# Fitting a minibinder to a Flavobacterium glycosyltransferase

A protein surface that mixes acidic side chains with aromatic ones makes conflicting demands on a partner. Carboxylates give up their water reluctantly unless offered a hydrogen bond or an opposite charge, while aromatic rings favor nonpolar cover. The site considered here, on a glycosyltransferase from Flavobacterium, presents both across helix, strand and loop.

Target sequence: MVNFFAGIPFSTEDIEGISKLSFARIATVNNEYIFNYHTDINFRDTLKDAVFVCDGRIPFLFSKNVLKKYVVNITGIDLIKFVYGSGQFKSVLFIGDTDEANFEIVDYFNKAGFRASGWNPFIGDLGALKLNDDFFKYDAVFVALGCKKQEKFIDYFKNDMQKNGVQLVAGIGGAYSIFLNKKTLPSFVYNAGLGSIWRLFQEFKLFRIIRLFDSLKAFRYYFK

Starting binder, 63 residues: MTPEQQEAFRRMLRRKKRREGRTPEGAARFRAALRRQIAQMESPDSPVPFNPDRVAVLREVLA

All structures and changes in binding described here come from calculation, and none from experiment. Each candidate is made from the running best and compared with it, and substitutions are always in the binder. The first running best is the starting design, which the calculation cannot place reliably on the target.

## Helix 2 and the N-terminus

Q37->Y, in helix 2, leaves predicted affinity about the same. The substitution exchanges a flexible amide for a phenol ring, but neither version settles into a dependable position, so there are no contacts to compare. Glutamine stays.

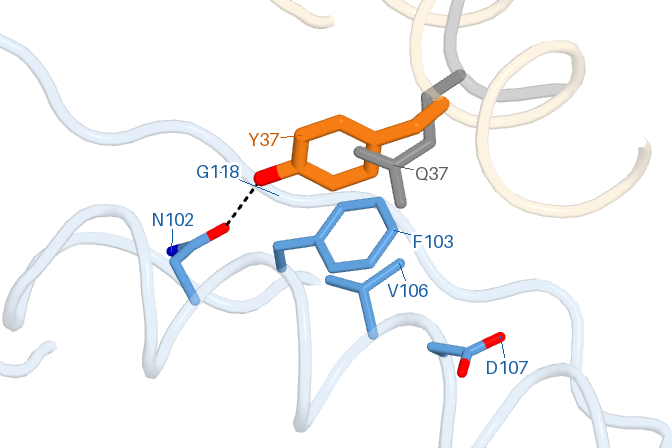
Q37->Y with target N102, F103, V106 and D107; in the close-ups, the old side chain is gray, the new one orange and the target's residues blue. These views use one predicted model apiece and draw its polar contacts as dashes; the description keeps to bonds found in a majority of the models.

With M1->F, at the N-terminus, the modelled interface neither improves nor deteriorates. An aromatic ring offers a flat, rigid surface that methionine lacks, yet the binder's placement remains uncertain and the substitution is dropped.

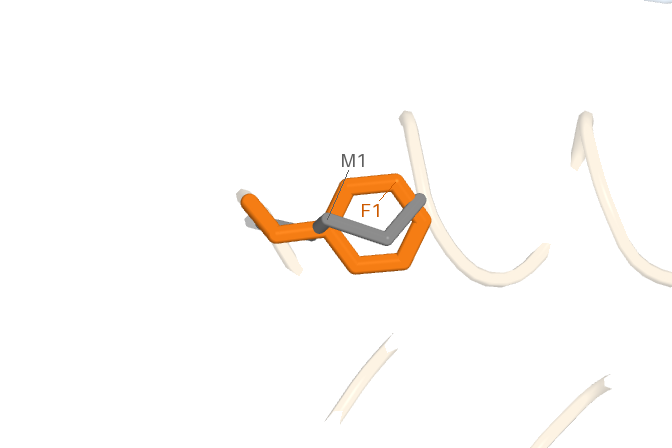
M1->F, with the old binder overlaid on the new pose and no target residue near enough to draw.

The calculation is similarly indifferent to M1->Y. Adding a hydroxyl to the ring provides a possible hydrogen-bonding group, but still no defined complex emerges. The starting design remains the running best.

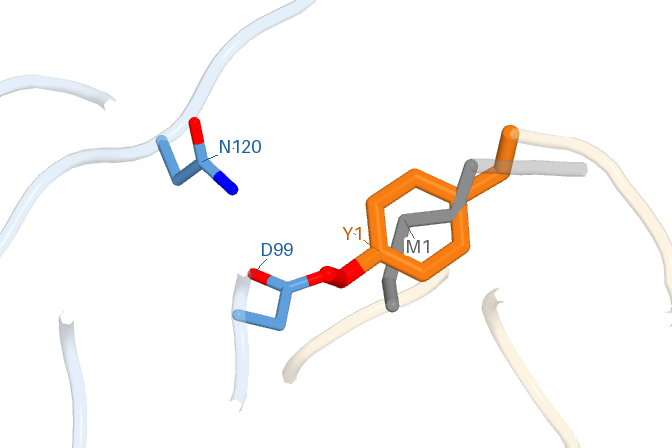
M1->Y near target D99 and N120, with the old binder overlaid on the new pose.

## Helix 1 and the acidic face

M12->R, in helix 1, is disfavored by the calculation. A positive side chain might seem a natural partner for an acidic surface, but neither design docks convincingly, so contacts cannot explain the loss. The substitution is discarded.

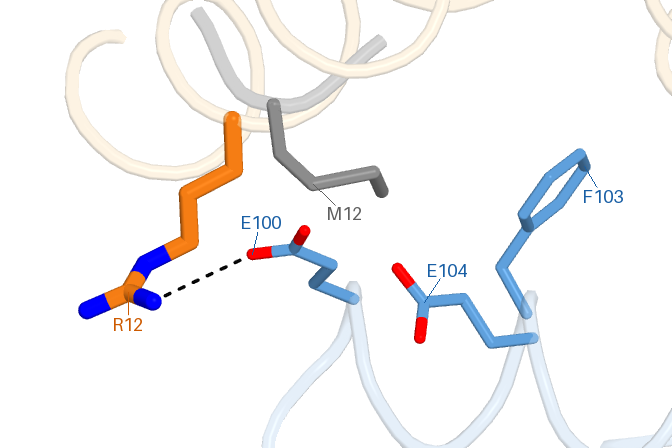
M12->R with target E100, F103 and E104.

The next candidate combines L13->K in helix 1 with L58->E in helix 3, and its predicted affinity is lower. Again there is no trustworthy pose. Replacing leucines with charged residues could weaken either the helical bundle or a nonpolar binding surface, and the effects of the two substitutions cannot be separated. Both leucines are retained.

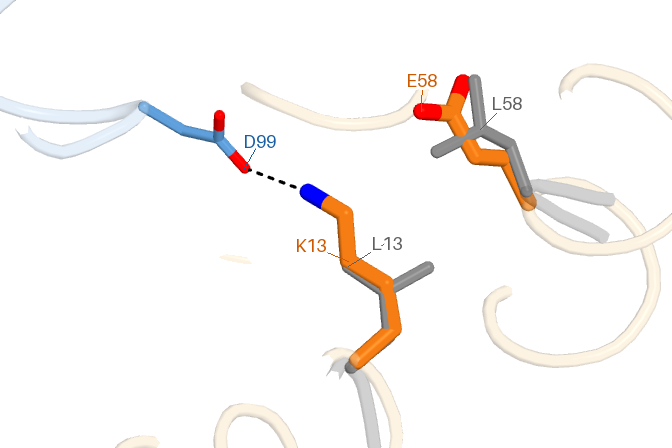
L13->K and L58->E with target D99, the old binder overlaid on the new pose.

M12->Y improves the modelled interface and becomes the running best. The binder now takes a defined position, in which Y12 lies against target E100 and E104 and forms a hydrogen bond to E104. Tyrosine plausibly suits this spot because its ring can cover the methylene groups of a glutamate while its hydroxyl donates to a carboxylate. Methionine has no such donor, and arginine, though a good donor, lacks the aromatic ring.

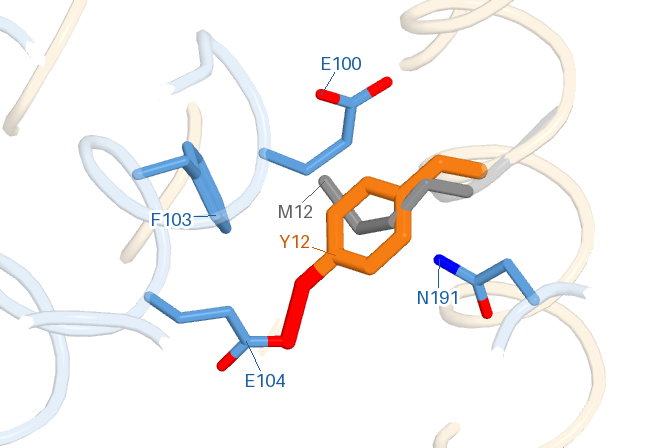
M12->Y with target E100, F103, E104 and N191.

One helical turn away, A8->K is predicted to stabilize the complex. Alanine only grazes target E100, whereas the longer lysine rests against it. Its positive charge may also help near the acidic residues, although the modelled contact is packing rather than a salt bridge. K8 joins Y12 in the running best.

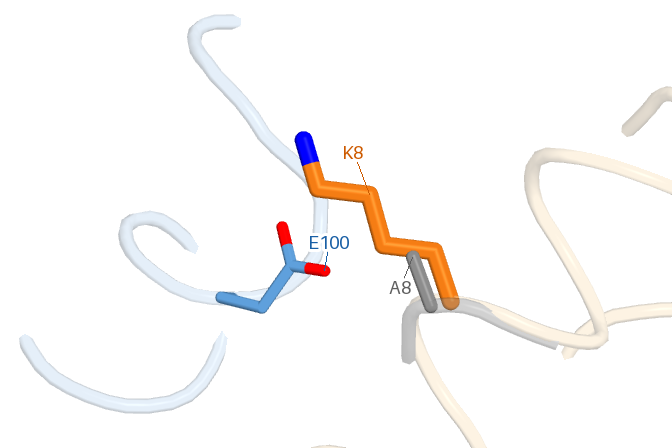
A8->K with target E100.

Under F9->A, the modelled interface deteriorates sharply. Binder F9 spans target D99, E100 and F103, and with only a methyl group in its place the binder no longer has a reliable pose. The likely inference is that nonpolar bulk here helps seat helix 1. Phenylalanine is kept.

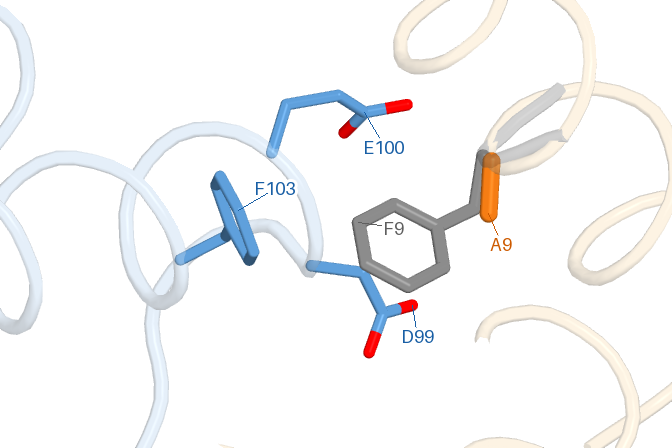
F9->A with target D99, E100 and F103, the variant overlaid on the earlier design's pose.

## The binder's loop and its flanking helices

V48->I, in the loop between helices 2 and 3, is paired with R54->K in helix 3, and the calculation favors the combination. Valine only brushes target S117, G118, W119, F135 and Y138, while isoleucine makes firm contact with S117. At position 54, lysine preserves arginine's salt bridge to target D99.

Elsewhere, binder F9 gains a backbone hydrogen bond with target E100, while binder K16 loses its packing against target E104 and binder P47 its packing against target Y138. A snugger fit in the loop is plausible, but this comparison cannot credit either substitution alone. Both are carried forward.

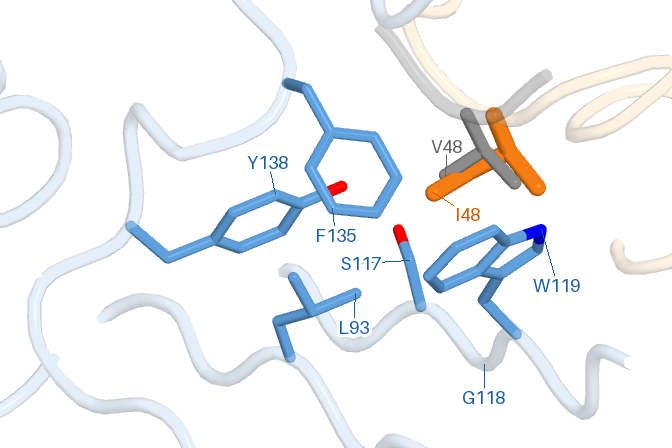
V48->I with target L93, S117, G118, W119, F135 and Y138.

Predicted affinity rises with M41->Q, in helix 2, which enters the running best. Neither side chain touches the target consistently, so the effect appears indirect. Binder F30 now meets target F103, and binder I48 extends its contact to target W119 and F135, although the salt bridge from binder K54 to target D99 disappears. Better nonpolar packing may outweigh the lost ion pair, but the contacts do not show how glutamine brings this about.

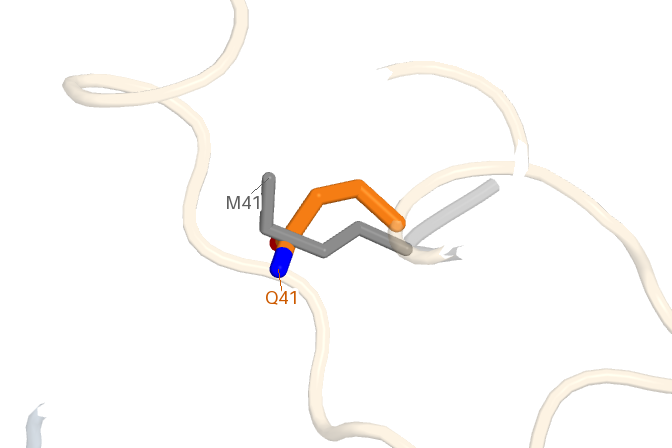
M41->Q, with no target residue near enough to draw.

P47->R, in the loop, is predicted to destabilize the complex. Proline sits against target N132, D134 and F135. Arginine keeps the contacts with D134 and F135 and adds both a salt bridge to D134 and a hydrogen bond to its backbone, while binder Y12 gains contact with target F103. However, arginine leaves N132 and brings its charge close to target R115. That repulsion, or the loss of proline's restraint on the loop, may cost more than the new bonds return. Proline stays.

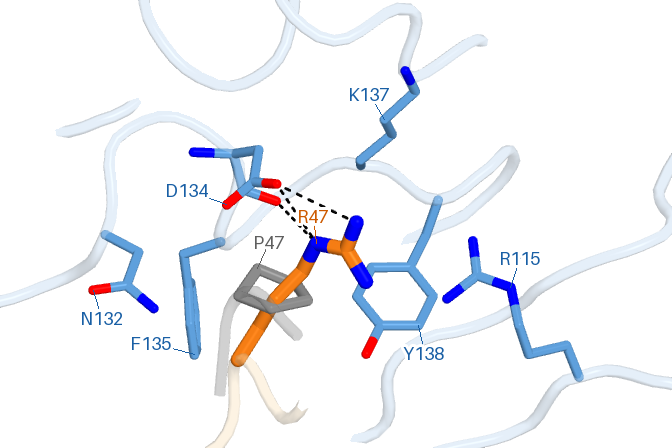
P47->R with target R115, N132, D134, F135 and Y138.

Predicted affinity falls steeply with I48->V. Isoleucine reaches target S117, W119 and F135, but valine holds only W119, and a new backbone hydrogen bond between binder S46 and target N132 does not compensate. Because this reversal leaves K54 untouched, it isolates position 48: in the present background, a single extra carbon matters greatly, probably by filling space beside the aromatic rings. I48 is retained.

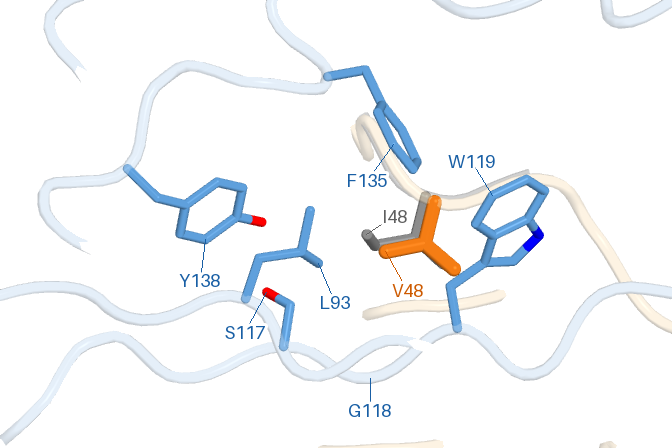
I48->V with target S117, W119, F135 and their neighbors.

Farther along the loop, N51->D makes no appreciable difference to the modelled interface. Neither the amide nor the carboxylate has a lasting partner on the target, which fits a position that tolerates the added charge. The running best keeps asparagine.

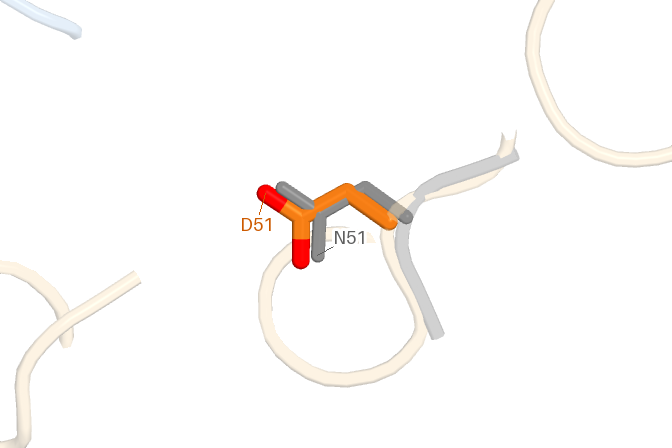
N51->D, with no target residue near enough to draw.

The calculation strongly disfavors Q40->Y, in helix 2. Glutamine hydrogen-bonds to the backbone of target A116 and lies against S117. Tyrosine keeps the S117 contact but loses the bond, and the whole binder shifts. Binder Q37 loses its hydrogen bond to the backbone of target F103 and its contact with V106, and binder P47 parts from target D134.

In the shifted pose, binder Y12 touches target F103 and binder K16 forms a salt bridge with target D107, but binder E20 also approaches that like-charged aspartate. The ring seems too bulky to stand in for a slender amide against the target's strand, and Q40 stays.

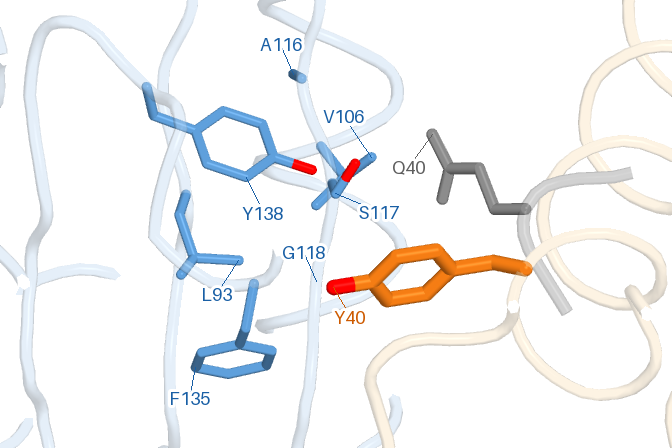
Q40->Y with target V106, A116, S117, G118 and their neighbors.

## Helix 1 beside target F103

F9->L leaves predicted affinity essentially unchanged. Leucine still covers target D99 and E100, though it lacks phenylalanine's contact with F103 and the backbone hydrogen bond with E100. Binder K16 and F30 also lose touch with target F103. Taken with the alanine result, this suggests that position 9 needs a sizeable hydrophobic side chain, though not necessarily an aromatic one. The running best keeps F9.

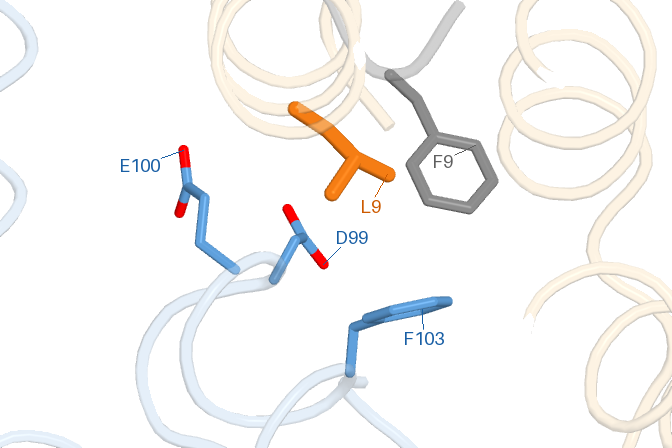
F9->L with target D99, E100 and F103.

## The interface as a whole

The best design overall carries A8->K, M12->Y, M41->Q, V48->I and R54->K. The calculation favors it far above the starting design and places it on the target with confidence.

Its sequence is: MTPEQQEKFRRYLRRKKRREGRTPEGAARFRAALRRQIAQQESPDSPIPFNPDKVAVLREVLA

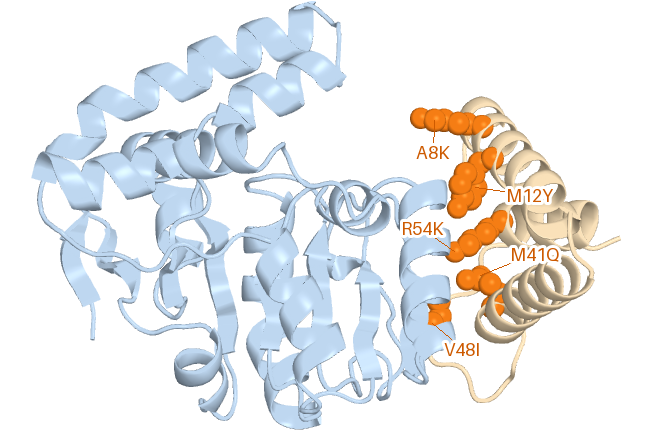
The complete complex, with the target pale blue, the binder pale orange and side chains that differ from the start shown as orange spheres.

The predictions favor a binder that surrounds target F103 with largely nonpolar surface, supplied here by F9, L13, F30, L34, L58 and the hydrocarbon portion of K16. Along the acidic face of the same target helix, they favor lysine at binder position 8, a large hydrophobe at 9 and tyrosine at 12. Binder K16 and R36 add salt bridges to target E104 and D107, respectively, though neither is tested by substitution.

Toward the target's strand and loop, the favored features are a slender amide at binder position 40 to bond with the backbone of target A116, proline at 47, and isoleucine at 48, which joins binder P49 against target W119 and F135. Glutamine is preferred to methionine at 41, apparently indirectly.

The predictions argue against cutting position 9 to alanine or 48 to valine, placing tyrosine at 40, and charging 13 and 58 together. They also disfavor arginine at 12 and 47, even with acidic target residues close by. On this surface, a close fit appears to count for more than an opposite charge alone.